# Side-chain replacements in a minibinder against CesT

The target was the Tir chaperone protein CesT.

Target sequence: MEMVENTLRQFGETIGLPDLKLDAENMCSLTVDGEIEVFFQVLDFKANVVRLNSRLASLNNVPKSLYLHLLEANYNGMGTGHAALSINQRSSEVLLTQAIQVDKLSAEEFAEAVKLFVKYTSFWVHELVELAKFPSDEPVPAQNMPVDSLNSQMQYLMP

Starting binder sequence: LNVSVEVDPDDPFSYFKGIRKLKHYLHRNPLSPEDRREVERMINEIYDLYDDRFVGAFARRRR

Folding the sequences together gives this model.
């Protein structure tokens, strides 16, 4: 069993999911709070890297100012931590992505890294909804302002 | 001016959340020019604190 496969198995045991494992395409996923899906991928088992991906939003019908907000958030990890915001133009998606080298991580340390990634994913899913509504830095005229919010619950799904 | 932000010095993300809160306030409320400048000053202060704690000399030289 490769190191990265052992790390993922032990991580699954840590979060109460002993059957967590890579599928035939070397991927698996979790759903957090019934809302946030995190994909785990291993491209090269010898590199000992797990890549995390979350789809944050669609790029359909978004203002161009959204792209500036994404770049600002990447400033020295200020809004992304150890991850990065990017776009997949072919699929019209905003993504959060992180590569985690697991060489010297315990399963508990890997779980903490995933937890942090989920914290940023959760923030950005909600923030991008707001930025699609109020994309400009220009002052808003006096008027009533709707506020959207989402309730969150933790849920687990097998890949 | 009815907005406040609390930043946890040990949580880098709290700085960004603070900036987003202030930017949302700035763009959703009609403000006097003086109040607008104060919110903008607060945003810049959070950036300065982040730069000093997590970016260091690179940011100081670019100011």
């Amino acid at each position: 069993m490769e190191m990265v496969e052992n790390t993922l198995r032990q991580f699954g045991e840590t979060i109460g999911l002993p059957d967590l494992k890579l599928d035939a395409e070397n991927m698996c996923s979790l759903t957090v709070d019934g809302e946030i899906e995190v994909f785990f991928q291993v491209l090269d088992f010898k590199a000992n890297v797990v890549r995390l991906n979350s789809r944050l939003a669609s790029l359909n019908n978004v203002p161009k100012s959204l792209y500036l907000h994404l770049l600002e958030a990447n400033y020295n990890g200020m809004g992304t931590g150890h991850a990065a915001l990017s776009i997949n133009q072919r699929s019209s998606e905003v993504l959060l992505t992180q590569a985690i080298q697991v060489d010297k991580l315990s399963a508990e340390e890997f779980a903490e890294a995933v937890k942090l990634f989920v914290k940023y994913t959760s923030f950005w899913v909600h923030e991008l909804v707001e930025l699609a509504k109020f994309p400009s830095d220009e002052p808003v005229p006096a008027q009533n302002m709707p506020v959207d919010s989402l309730n969150s619950q933790m849920q687990y799904l097998m890949p | 001016l009815n907005v406040s932000v609390e930043v946890d010095p040990d949580d880098p993300f709290s700085y960004f959340k603070g900036i987003r809160k202030l930017k949302h306030y700035l763009h959703r409320n009609p403000l006097s020019p003086e109040d607008r400048r104060e919110v903008e000053r607060m945003i810049n202060e959070i950036y300065d604190l982040y730069d000093d704690r997590f970016v260091g000399a690179f940011a100081r030289r670019r100011r």

All structures were computed, and every statement about binding rests on a predicted score for the interface, not on a measurement.

## 1. Asp11Glu

Asp11Glu was predicted to leave binding about the same. Asp11, in the loop before the binder's first helix, had formed a salt bridge with target Lys119, whereas the longer glutamate found no steady partner. The bridge therefore appeared dispensable, and the starting design remained the current lead.

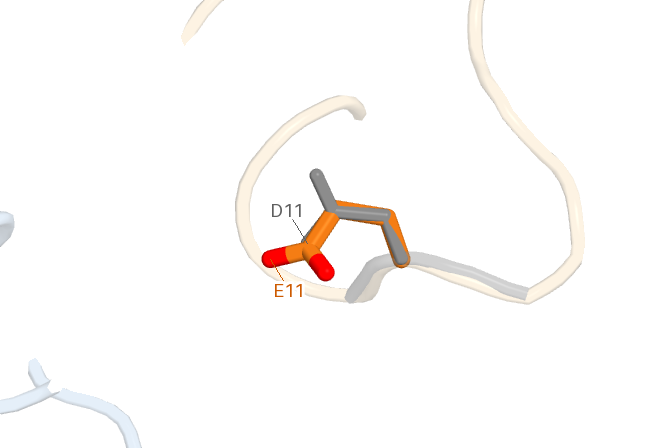
Asp11Glu, with the old binder overlaid on the new pose and no target residue near enough to draw; close-ups show the old side chain in gray, the new one in orange and target residues in blue. The close-ups each come from a single predicted structure, whose polar contacts are dashed; some don't hold up in repeat predictions, and the text doesn't count them.

## 2. Arg20Asp + Val55Ile

With Arg20Asp + Val55Ile, the modelled interaction changed little, and neither replacement was kept. In the binder's first helix, Arg20 had lain against target Phe123 and Glu127 and formed a salt bridge with the latter. Aspartate hydrogen-bonded to target His69 instead, but put a negative charge near Glu127. In the second helix, Ile55 touched target Asn76 as valine had. Either the salt bridge contributed little or other changes offset its loss.

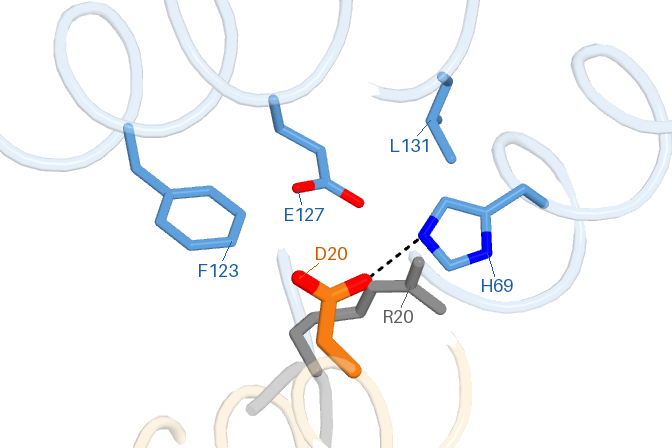
Arg20Asp beside target His69, Phe123, Glu127 and Leu131.

## 3. Pro30Met + Tyr50Leu

Pro30Met + Tyr50Leu was predicted to bind far more weakly and was discarded. Pro30, in the loop between the binder's helices, had only grazed target Val140. Tyr50, in the second helix, had rested on target Met78 and hydrogen-bonded to the backbone of Asn76, a bond that a leucine side chain cannot make. The variant could not be placed reliably on the target, so its contacts were unknown and neither replacement could be singled out.

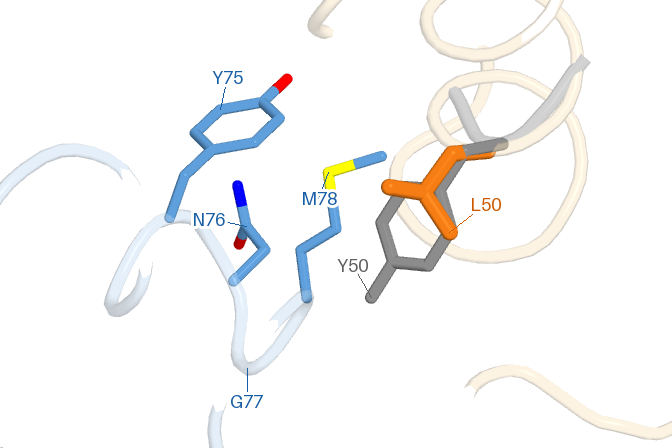
Tyr50Leu, overlaid on the earlier design's pose, with target Tyr75, Asn76, Gly77 and Met78.

## 4. Pro12Ile

Pro12Ile was far inferior by the score and was dropped. Pro12, at the start of the binder's first helix, had made only marginal contact with target Met78, and the variant yielded no trustworthy complex. So small a contact did not explain the result. Proline often suits the start of a helix, and the β-branched isoleucine may have disturbed the local backbone.

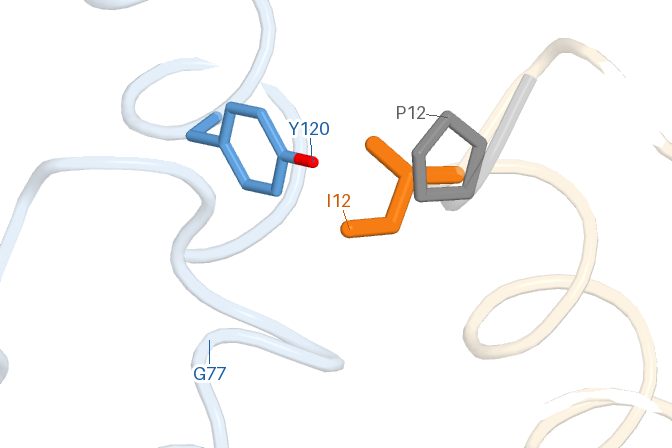
Pro12Ile, overlaid on the earlier design's pose, near target Gly77 and Tyr120.

## 5. Phe13Leu + His27Tyr

Phe13Leu + His27Tyr was predicted to strengthen binding, and this variant became the current lead. Both positions lay in the binder's first helix. Leu13 kept phenylalanine's contacts with target Lys119, Tyr120 and Phe123, so an aromatic ring was evidently not required there. His27 had touched target Ser136 and Asp137 and hydrogen-bonded to the backbone of Glu138. Tyrosine gave up that bond but spread along the target from Ser136 to Pro139. Broader packing may have helped, although the effects of the two replacements could not be separated.

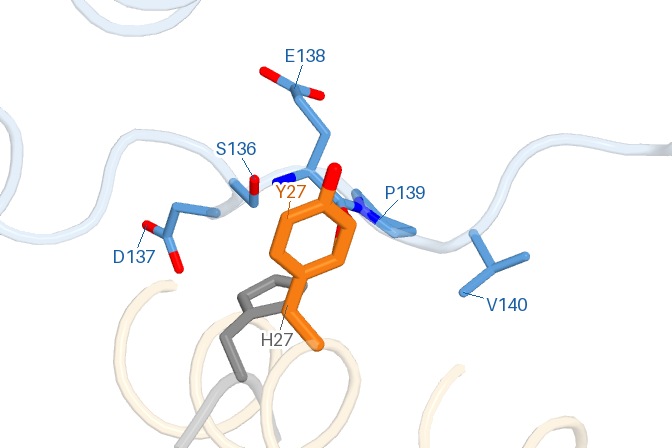
His27Tyr alongside target residues Ser136 to Val140.

## 6. Phe16Met

The modelled interaction got stronger with Phe16Met, which was carried forward. In the binder's first helix, methionine occupied the same largely hydrophobic pocket as phenylalanine, formed by target Ala73, Met78, Gly79, Phe123 and Trp124. Its flexible side chain may have fitted more comfortably than the rigid ring. One turn along the helix, binder Arg20 also exchanged a hydrogen bond to target His69 for packing against Glu127 and Leu131.

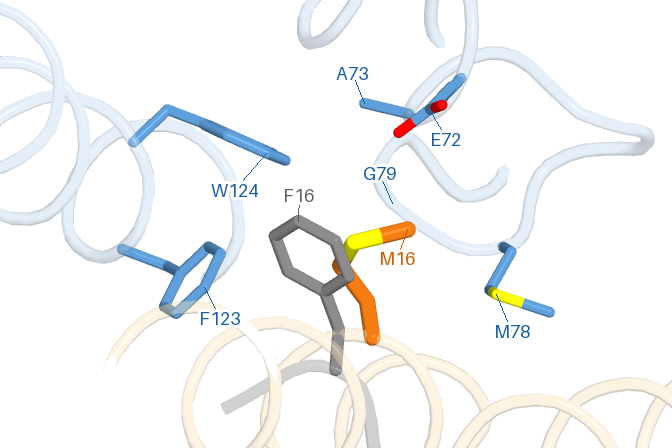
Phe16Met among target Glu72, Ala73, Met78, Gly79, Phe123 and Trp124.

## 7. Pro12Leu + Met16Trp

Pro12Leu + Met16Trp scored about level with the current lead and was not adopted. Like proline, binder Leu12 only brushed target Met78 and Tyr120. Trp16 retained the pocket contacts, reached further to target Glu72 and Leu131, and hydrogen-bonded to Glu127. However, the binder shifted: its Asp11 and Leu13 lost contact with target Lys119, and its His24 lost a hydrogen bond to Glu127. The pocket appeared to accept a larger residue, with gains there perhaps cancelled elsewhere.

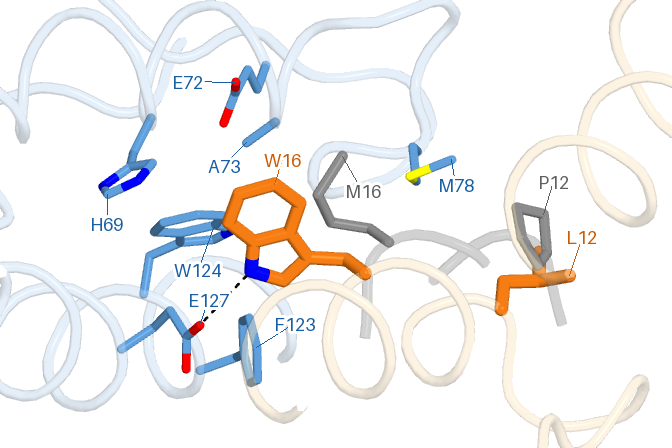
Met16Trp and Pro12Leu, with target His69, Glu72, Ala73, Met78, Phe123, Trp124 and Glu127.

## 8. Lys23Phe

Lys23Phe was predicted to weaken binding greatly and was rejected. Lys23, in the binder's first helix, had formed a salt bridge with target Glu72. Phenylalanine leaned on target His69 instead, the pose moved, and binder Tyr47 lost its packing against target Tyr75. Although new contacts formed elsewhere, the result suggested that this site needed a positive partner for Glu72 more than added hydrophobic bulk.

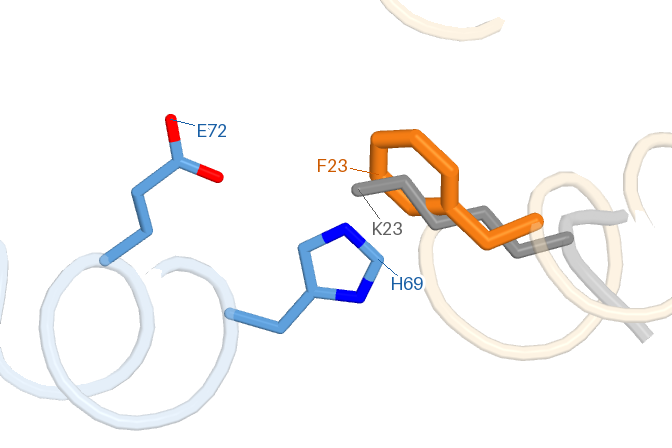
Lys23Phe next to target His69 and Glu72.

## 9. Leu13Met

The Leu13Met variant was predicted to bind more weakly, so leucine stayed. Methionine touched the same target residues, Lys119, Tyr120 and Phe123, while binder Arg20 lost contact with target Leu131. The contacts offered little explanation, though the more compact leucine may have matched this surface better.

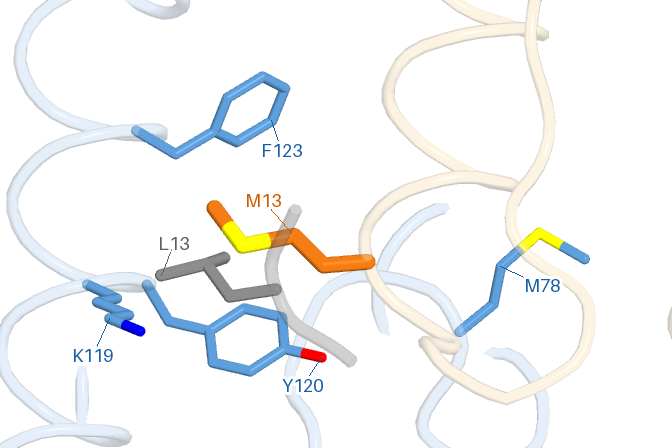
Leu13Met with target Met78, Lys119, Tyr120 and Phe123.

## 10. Lys17Leu + Leu31Phe

Lys17Leu + Leu31Phe made the modelled interaction weaker, and both were set aside. In the binder's first helix, Leu17 lay against target Phe123 just as lysine had. In the connecting loop, Leu31 had skimmed target Val140 and Ala142, and phenylalanine stayed equally peripheral, near Pro141 and Ala142. Binder Arg20 again lost target Leu131. The added hydrophobicity produced no substantial new packing, and the decline could not be assigned to either replacement.

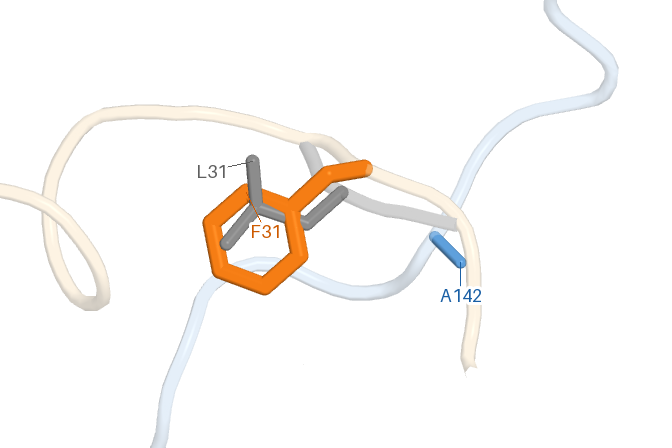
Leu31Phe near target Ala142, with the old binder overlaid on the new pose.

## 11. Asn29Val + Ser32Met

Asn29Val + Ser32Met had no clear effect on predicted binding and was not retained. Both residues sat in the binder's connecting loop. Position 29 grazed target Val140 before and after, while position 32 traded a faint contact with target Ala142 for one with Gln143. New contacts elsewhere, including a salt bridge from binder Arg20 to target Glu72, brought no net benefit.

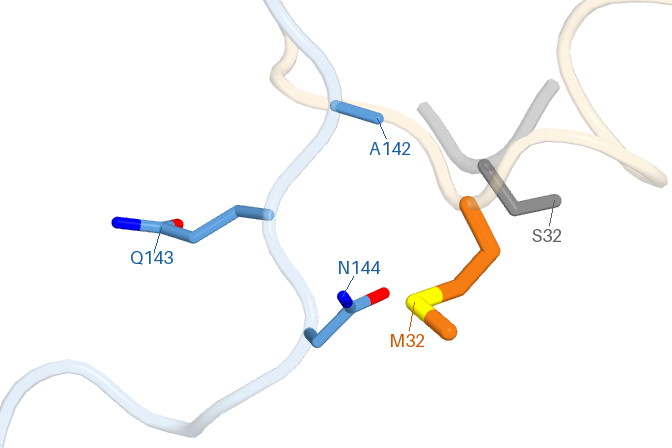
Ser32Met near target Ala142, Gln143 and Asn144.

## 12. Leu13Met + Leu31Trp

By the score, Leu13Met + Leu31Trp was inferior, and the current lead stood. Binder Met13 again kept leucine's target partners, and Trp31 in the loop was as loosely associated with target Val140 and Ala142 as leucine had been. The pose shifted, bringing binder Tyr27 onto target Phe134. Leu13Met alone had lowered the score in step 9, so it may have accounted for the decline, which tryptophan did not reverse.

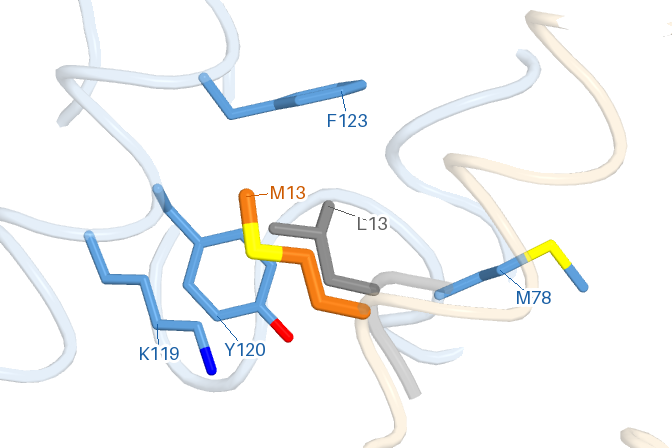
Leu13Met in the paired variant, with target Met78, Lys119, Tyr120 and Phe123.

## 13. Pro12Arg

Predicted binding was essentially unchanged by Pro12Arg, and proline was kept. Where proline had only skirted target Met78 and Tyr120, arginine reached the backbone of target Asn76 and formed a hydrogen bond. The backbone of binder Leu13 also gained one to target Tyr120. Position 12 had thus tolerated arginine and, alongside Trp16, leucine. This was consistent with a problem specific to isoleucine, although that had been tested in an earlier design.

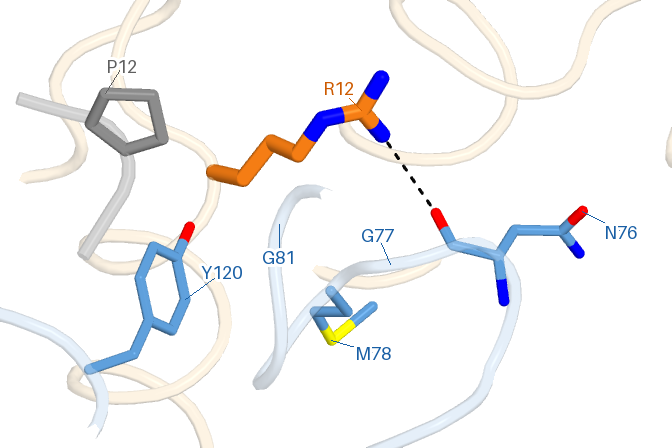
Pro12Arg with target Asn76, Gly77, Met78, Gly81 and Tyr120.

## 14. Arg20Met

Arg20Met was predicted to bind more tightly and became the current lead. Methionine gave up the salt bridge to target Glu127 but kept the packing against Glu127 and Leu131. The pose shifted, allowing binder Lys23 to pack against and hydrogen-bond to target His69, and binder His24 to touch Glu130. Since aspartate had also been tolerated in step 2, a positive charge appeared unnecessary here. Methionine may have preserved the useful nonpolar contact without the cost of partly burying a charge.

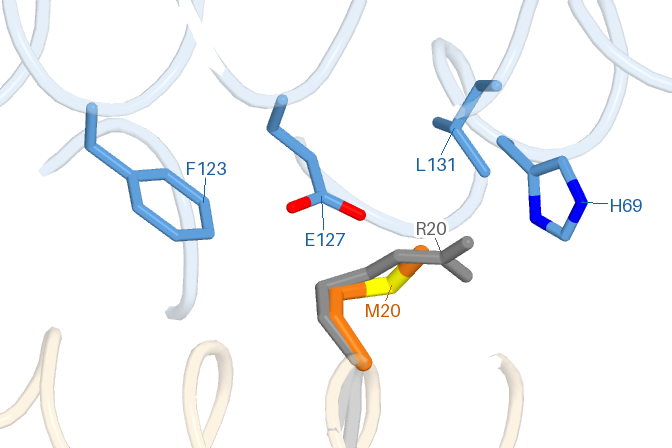
Arg20Met with target His69, Phe123, Glu127 and Leu131, the old binder overlaid on the new pose.

## 15. Tyr47Ile

Tyr47Ile left the modelled interaction about as strong and was not carried forward. Tyr47, in the binder's second helix, had hydrogen-bonded to target Glu72 and packed against Glu72, Tyr75 and Met78. Isoleucine retained only Met78, while binder Tyr50 gained packing against target Asn76. The ring and hydroxyl at position 47 therefore seemed expendable, at least with a nonpolar side chain still touching Met78.

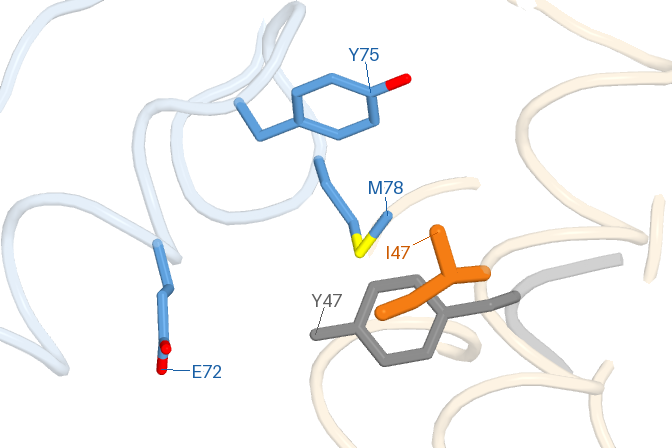
Tyr47Ile facing target Glu72, Tyr75 and Met78.

## 16. Tyr50Val

Tyr50Val was predicted to weaken binding and was not kept. Valine still touched target Tyr75 and Met78 but lost tyrosine's hydrogen bonds to the backbone of Asn76 and Met78. Binder Tyr15 also lost contact with target Met78, and binder Tyr47 with target Tyr75. Tyrosine's reach and hydroxyl probably anchored the second helix to this target loop, a reading compatible with the paired leucine replacement in step 3.

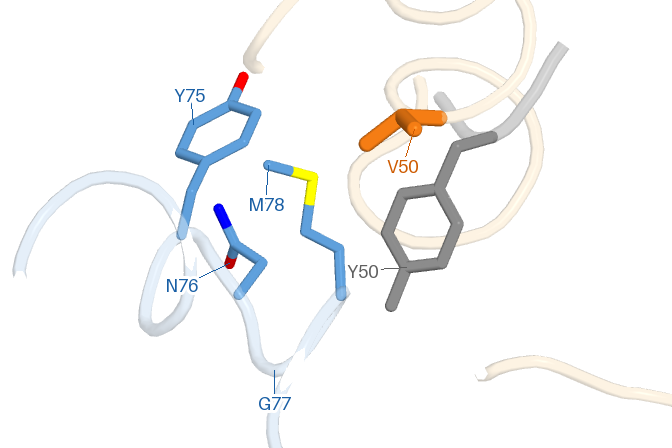
Tyr50Val beside target Tyr75, Asn76, Gly77 and Met78.

## Final design

The best design came from step 14 and carried Phe13Leu + Phe16Met + Arg20Met + His27Tyr. It was predicted to bind far more tightly than the starting design, and its interface was modelled with confidence.

Final binder sequence: LNVSVEVDPDDPLSYMKGIMKLKHYLYRNPLSPEDRREVERMINEIYDLYDDRFVGAFARRRR

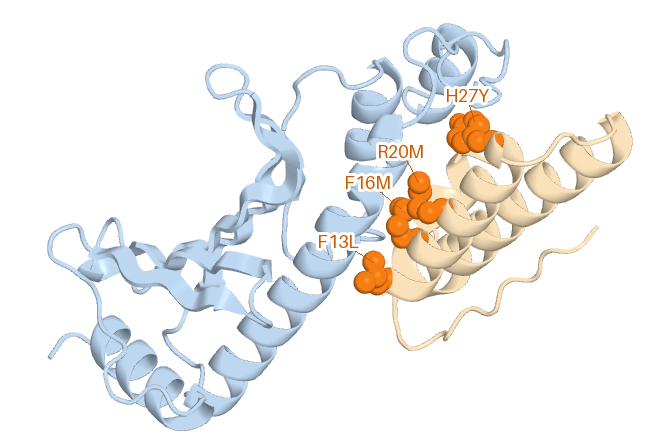
The final complex, with the target in pale blue, the binder in pale orange and side chains that differ from the start as orange spheres.

## What the predictions favored against CesT

The predictions favored a nonpolar face on the binder's first helix. Methionine suited position 16, in the pocket formed by target Ala73, Met78, Gly79, Phe123 and Trp124, and position 20, against target Glu127 and Leu131. Leucine was preferred to methionine at position 13, against target Lys119, Tyr120 and Phe123. Tyr27 ended up on target Phe134, but its contribution was never isolated.

Polar contacts were favored selectively. The predictions supported keeping binder Lys23 paired with target Glu72, and binder Tyr50 hydrogen-bonded to the target backbone at Asn76 and Met78. By contrast, the salt bridges from binder positions 11 and 20 and the hydrogen bond from position 47 could each be lost without a predicted penalty.

The predictions argued against phenylalanine at binder position 23, small aliphatic residues at 50 and isoleucine at 12. Larger or more hydrophobic residues in the connecting loop, tested only in paired replacements, never brought a gain. Overall, well-fitted side chains at the center of the interface were favored over added bulk at its edge.